The starting design is a 65-residue minibinder that lays two helices against a largely helical surface of its target, a bacterial DUF4411 family protein. All structures and binding effects described here are predicted by computation rather than measured in the laboratory.

Target sequence: MKYFLDSNTLIEAKNRYYGMKICPAYWQWLLLQNQAFSLASIEPVKDELTKGHDELADWAKDNSTFFQGISDEDTQTAFVRVATLVAQAQGMKTGAMEEFLRGADPWLIAKALTSGATVVTHEVRNLDAKRKFIIPNLCEQLNVPYMNTFELLHNLSALFVLPHPGETPPPSSATISGSSEYTSGSPS

Starting binder sequence: SRREAIQRLGEKYLRRFARVKREHEGSGDDDEAFRKLQRARRQFLRELRELLRRFDDDDDDDDDR

Folding the sequences together gives this model.
Amino acid sequence: MKYFLDSNTLIEAKNRYYGMKICPAYWQWLLLQNQAFSLASIEPVKDELTKGHDELADWAKDNSTFFQGISDEDTQTAFVRVATLVAQAQGMKTGAMEEFLRGADPWLIAKALTSGATVVTHEVRNLDAKRKFIIPNLCEQLNVPYMNTFELLHNLSALFVLPHPGETPPPSSATISGSSEYTSGSPS
Amino acid sequence: SRREAIQRLGEKYLRRFARVKREHEGSGDDDEAFRKLQRARRQFLRELRELLRRFDDDDDDDDDR
Repeated sequence: MKYFLDSNTLIEAKNRYYGMKICPAYWQWLLLQNQAFSLASIEPVKDELTKGHDELADWAKDNSTFFQGISDEDTQTAFVRVATLVAQAQGMKTGAMEEFLRGADPWLIAKALTSGATVVTHEVRNLDAKRKFIIPNLCEQLNVPYMNTFELLHNLSALFVLPHPGETPPPSSATISGSSEYTSGSPS
Repeated sequence: SRREAIQRLGEKYLRRFARVKREHEGSGDDDEAFRKLQRARRQFLRELRELLRRFDDDDDDDDDR
């Protein structure tokens, strides 16, 4: 995998930029890129998304192969590196370390670190952030590249077009073979 | 040192992780393994918080790290 997506990029895509009813092509595109081994997310992100009890939670449950596990030894060792860096930080708000380390983000950074991958996030670098740990700051300290969704789309040459009159439209996210086939008892 | 103590806690966590993984290797008991790993992470976070509190109580000067 070349890219790993954080929870908020998927939440903001659903709620703001690429609503599933308005732009099903984005969600189909994510699955195609995952099948091509270009991008993924991780199981802790899936766990966070499923707590929302919404269309995105359903999509995450229906597309479990989009989310990689974290139980490999290399990812666990990298998580300890991330946790050590966070524990050594000075001047942070009380409880910031625990809040960060309970979530998916340290695992996402760890997975990207061991995979030589880029983290996809909408968080913005802020050296003055004392209330919480943020992905860009930790990625820079660990030499893990990061970018936003719009940079990701450009880097992978994403193209979403309307069909010409008389063409068969591409399948929507609800009708792509991955979503449809996997929700009703799975082809495997 | 503070850095060394943090590293020892991390090594303790990794040993516990490896033990859970061996105990559930090849079994269909993935839910129990997941719960044990979550418990291990919470214990690690608690111990880490307690360790940092102890260093703050013993020494307010900057540590060598």

On the binder's first helix, Ile6, Tyr13, Leu14 and Phe17 cover the target between Ser71 and Ala87, while Arg2, Tyr13 and Lys21 supply hydrogen bonds. On the second, Phe44, Leu45, Leu48 and Leu52 meet a nonpolar patch formed by the target's Phe79, Ala83, Ala87, Met97 and Leu101. Binder Arg41 hydrogen-bonds to the backbone of target Arg102, and Arg49 forms a salt bridge with target Glu98.

With arginine in place of Lys21, predicted binding drops sharply. The lysine donates a hydrogen bond to the backbone of target Ser71, whereas the mutant has no reliable pose. The charge is conserved, and the contacts do not explain so large an effect.

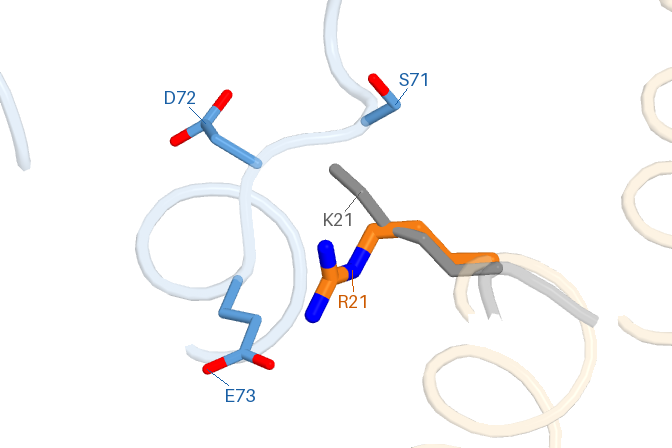
Arginine (orange) in place of Lys21 (gray), overlaid on the earlier pose beside target Ser71, Asp72 and Glu73 (blue). Dashes in these pictures mark polar contacts in a single prediction; the discussion ignores those that don't recur across predictions.

Compared with the best design so far, the mutant with valine in place of Leu52 ranks higher for predicted binding. Both side chains touch target Ala87 and Met97, so any advantage may lie in the fit of a shorter group. Valine is carried forward, and in this design binder Arg41 rests against target Trp107.

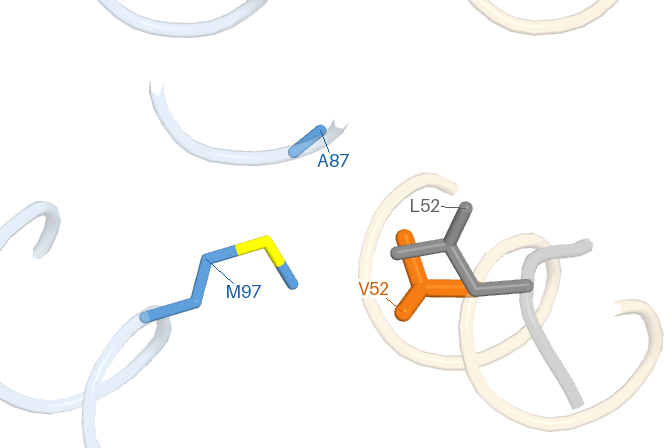
Valine in place of Leu52, with target Ala87 and Met97.

Phenylalanine in place of His24, together with valine in place of Arg41, is predicted to weaken binding greatly. Position 24 makes no stable contact either way. Val41 keeps target Trp107 and adds Gln76 and Phe79, but the binder shifts: its N-terminal end engages Gln88, while Tyr13 and Leu14 release Gln76. The shorter side chain may draw the helices out of position, although this pair cannot establish that.

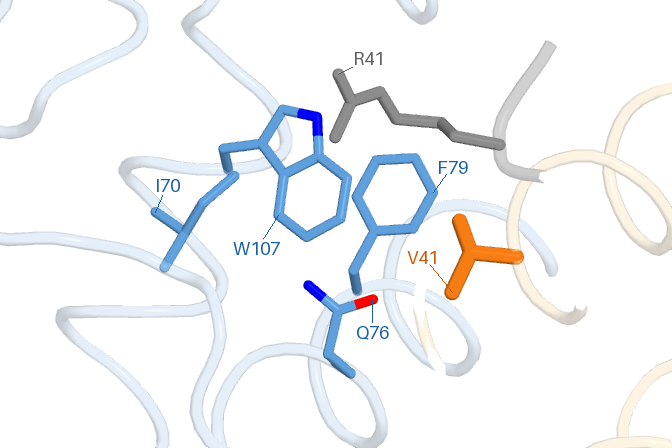
Valine in place of Arg41, with target Ile70, Gln76, Phe79 and Trp107.

For phenylalanine in place of Leu48, the predicted outcome is a large loss of affinity. Leucine sits against target Ala87 and Met97, and the mutant cannot be placed with confidence. A rigid ring is probably too bulky here.

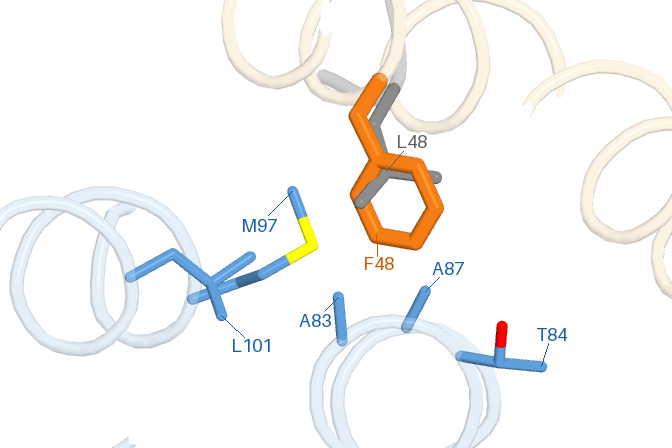
Phenylalanine in place of Leu48, with target Ala83, Thr84, Ala87, Met97 and Leu101.

Tyrosine in place of Leu48 greatly decreases the binder's modelled affinity. Again, the leucine's packing on target Ala87 and Met97 gives way to an uncertain pose. Since both aromatic residues fare badly, size and shape are likelier causes than the hydroxyl group.

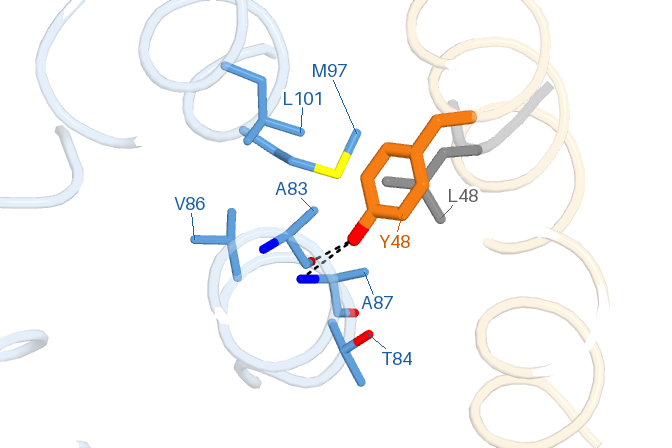
Tyrosine in place of Leu48, with target Ala83, Thr84, Val86, Ala87, Met97 and Leu101.

If phenylalanine were put in place of Leu37 and glutamine in place of Leu45, binding would be expected to suffer severely. Leu37 has no stable target contact, but Leu45 lies on target Phe79 and Leu101. No dependable pose emerges. A polar amide would suit those nonpolar neighbors poorly, though either substitution could be responsible.

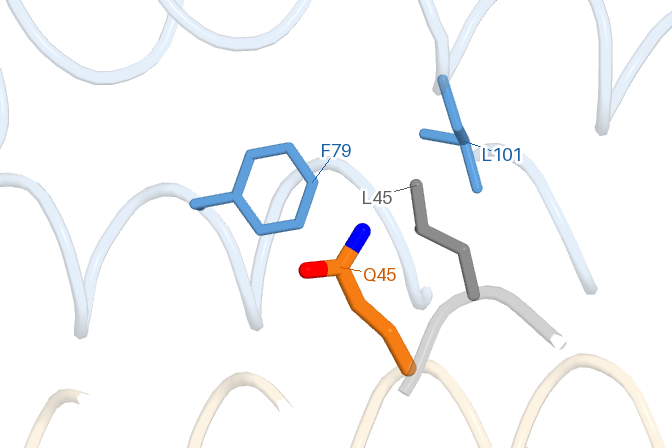
Glutamine in place of Leu45, with target Phe79 and Leu101.

With asparagine in place of Leu14 and phenylalanine in place of Leu48, computed binding falls steeply. Leu14 normally covers target Gln76, Thr77 and Val80, but this mutant has no trustworthy pose. Phe48 alone has the same effect, so little can be learned about the asparagine.

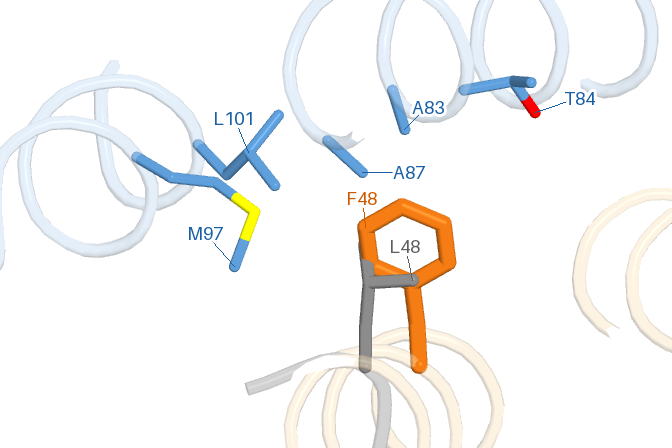
Phenylalanine in place of Leu48, with target Ala83, Thr84, Ala87, Met97 and Leu101.

The mutant with alanine in place of Phe17 and valine in place of Arg41 ranks far below the best design so far for predicted binding. The ring spans target Ser71, Glu73 and Gln76, whereas alanine touches only Thr77. Position 41 moves from Trp107 to Gln76 and Phe79. In the shifted pose, Lys21 trades its bond to Ser71 for a salt bridge with target Asp74, and Tyr13 loses its bond to Gln76. Shortening both side chains plausibly removes supports that position the binder.

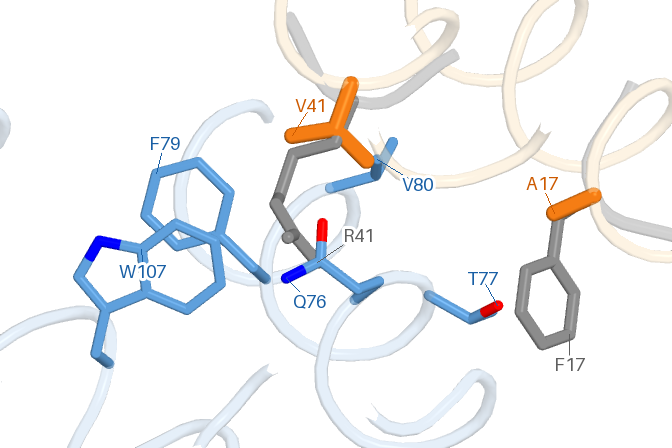
Alanine in place of Phe17 and valine in place of Arg41, with the old binder overlaid on the new pose near target Gln76, Thr77, Phe79, Val80 and Trp107.

Tryptophan in place of Gly10, with phenylalanine in place of Leu45, is predicted to weaken binding substantially. Gly10 only grazes target Val80, while Leu45 contacts Phe79 and Leu101. The mutant's placement is unresolved, and either ring might crowd the interface.

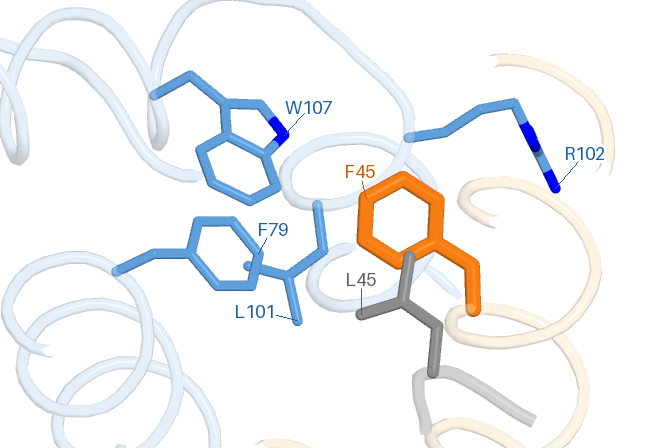
Phenylalanine in place of Leu45, with target Phe79, Leu101, Arg102 and Trp107.

Arginine in place of Leu14 brings a large predicted loss of affinity. It retains target Thr77 and Val80 but gives up Gln76. Binder Tyr13 also loses Gln76 and Val80, and Phe17 leaves Ser71 and gains Val80. A long, charged side chain appears to unsettle the packing along the first helix.

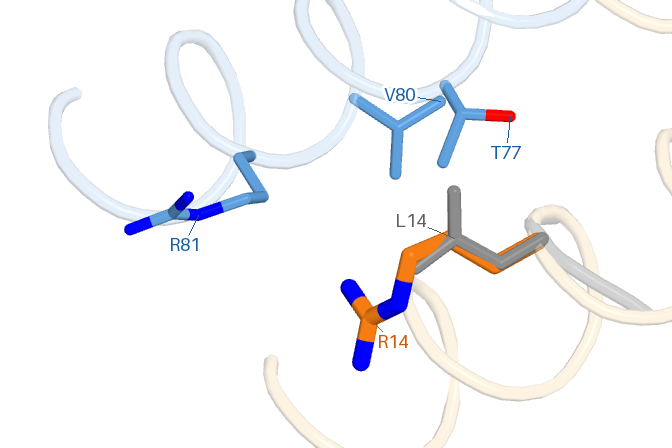
Arginine in place of Leu14, with the old binder overlaid on the new pose near target Thr77, Val80 and Arg81.

Together, tryptophan in place of Gly10 and aspartate in place of Val52 strongly decrease modelled affinity. No credible pose remains. Tryptophan may lack room beside target Val80, and aspartate would bring a charge against nonpolar Ala87 and Met97, but their effects cannot be separated.

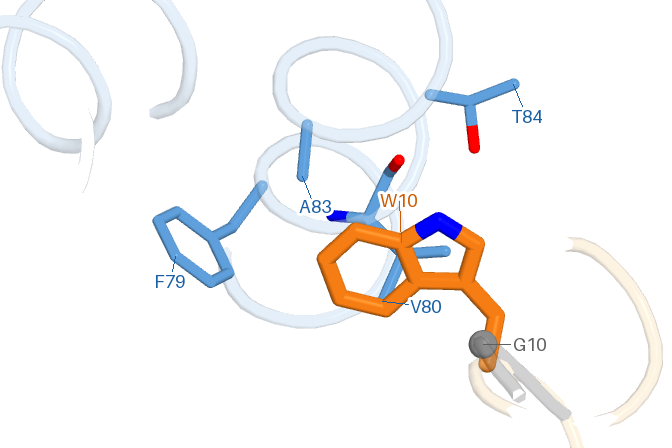
Tryptophan in place of Gly10, overlaid on the earlier pose near target Phe79, Val80, Ala83 and Thr84.

With phenylalanine in place of Arg49, binding would be expected to improve. The arginine contacts only target Glu98, while the ring reaches Met97, Glu98, Leu101 and Arg102. Binder Arg53 now forms a salt bridge with Glu98, although Leu48 loses Met97. Broader coverage of nonpolar surface probably accounts for the gain, and Phe49 joins Val52 in the best design so far.

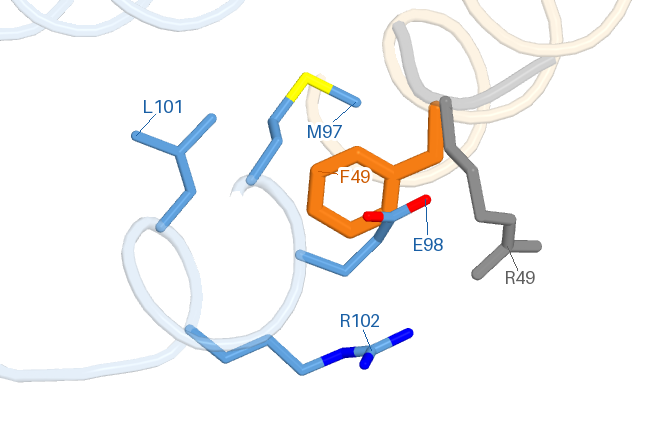
Phenylalanine in place of Arg49, with target Met97, Glu98, Leu101 and Arg102.

With valine in place of Arg41 as the only substitution, predicted binding drops markedly. Valine adds target Gln76 and Phe79 to the Trp107 contact, yet Tyr13 and Leu14 again release Gln76. Valine is thus unfavorable by itself, perhaps because arginine's length reaches Trp107 without disturbing the first helix.

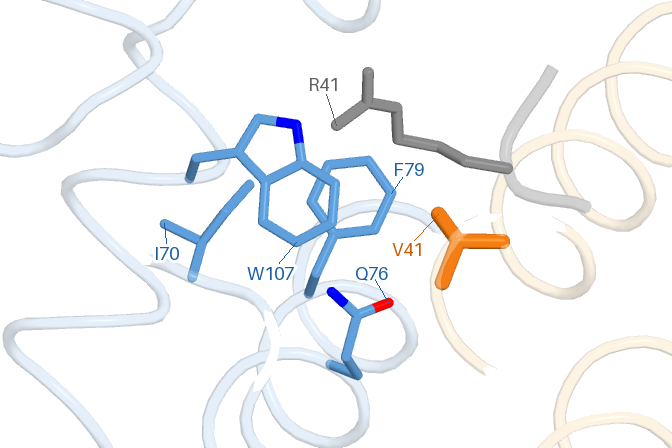
Valine in place of Arg41, with target Ile70, Gln76, Phe79 and Trp107.

Against the best design so far, glutamine in place of Phe17 ranks much lower for predicted binding. It hydrogen-bonds to target Gln76 but gives up the ring's packing on Ser71, Glu73 and Gln76. Binder Leu14 also loses Gln76, and Lys21 its bond to Ser71. The new hydrogen bond seems a poor substitute for a broad aromatic face.

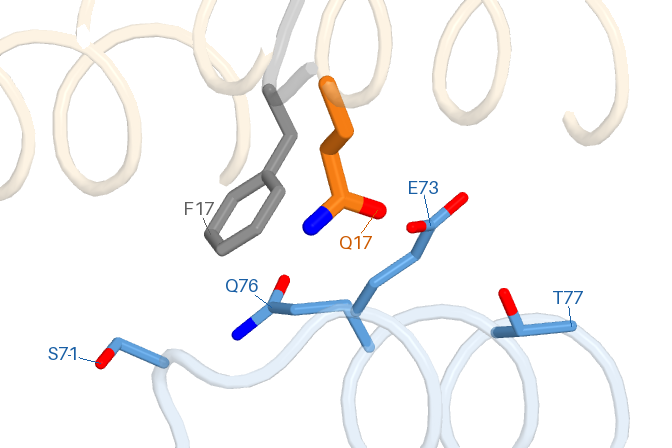
Glutamine in place of Phe17, with target Ser71, Glu73, Gln76 and Thr77.

Arginine in place of Lys21, combined with phenylalanine in place of Ala33, is predicted to strengthen binding. Arg21 gives up the bond to target Ser71 and only brushes Asp72 and Glu73. Where alanine had no stable contact, Phe33 lies against Ser71, as Leu37 now does, while Leu45 loses target Phe79. Arg21 alone was unfavorable in the starting design, so the new packing may be the source of the gain, but neither substitution is tested alone in this background. Both are kept.

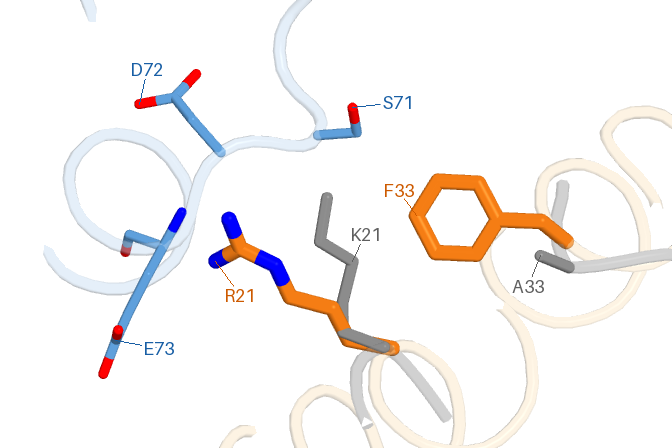
Arginine in place of Lys21 and phenylalanine in place of Ala33, with target Ser71, Asp72 and Glu73.

The best design overall carries Arg21, Phe33, Phe49 and Val52. It has a confidently modelled interface and ranks far above the starting design for predicted binding.

Final binder sequence: SRREAIQRLGEKYLRRFARVRREHEGSGDDDEFFRKLQRARRQFLRELFELVRRFDDDDDDDDDR

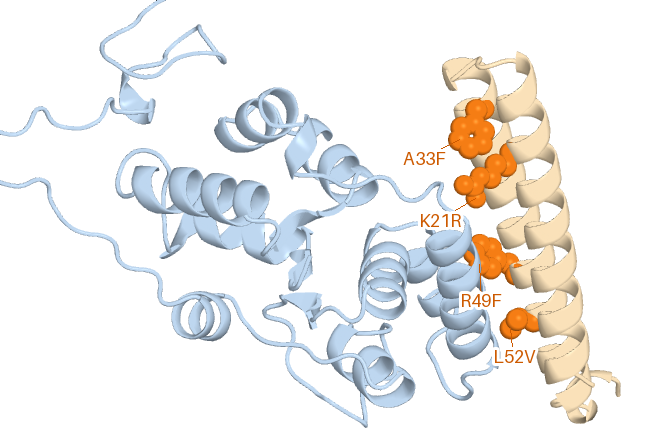
The final complex, with the target pale blue, the binder pale orange and the substituted side chains as orange spheres.

For this target, the predictions favor nonpolar side chains matched to the available space. Around target Ala87, Met97 and Leu101, that means leucine at binder position 48, valine at 52 and phenylalanine at 49, with Phe44 and Leu45 retained alongside. Around target Gln76, they favor Leu14, the ring of Phe17 and the hydrogen bond from Tyr13, which is lost in several poorly ranked mutants. Position 41 prefers arginine to valine against target Trp107, and Phe33, in combination with Arg21, extends the interface over target Ser71.

The predictions disfavor aromatic rings at binder position 48, arginine at 14, glutamine at 17 and valine at 41. Tryptophan at 10, glutamine or phenylalanine at 45 and aspartate at 52 also warrant caution, though each appears only in paired substitutions. Added contacts seem to help only when the packing around target Gln76 is preserved.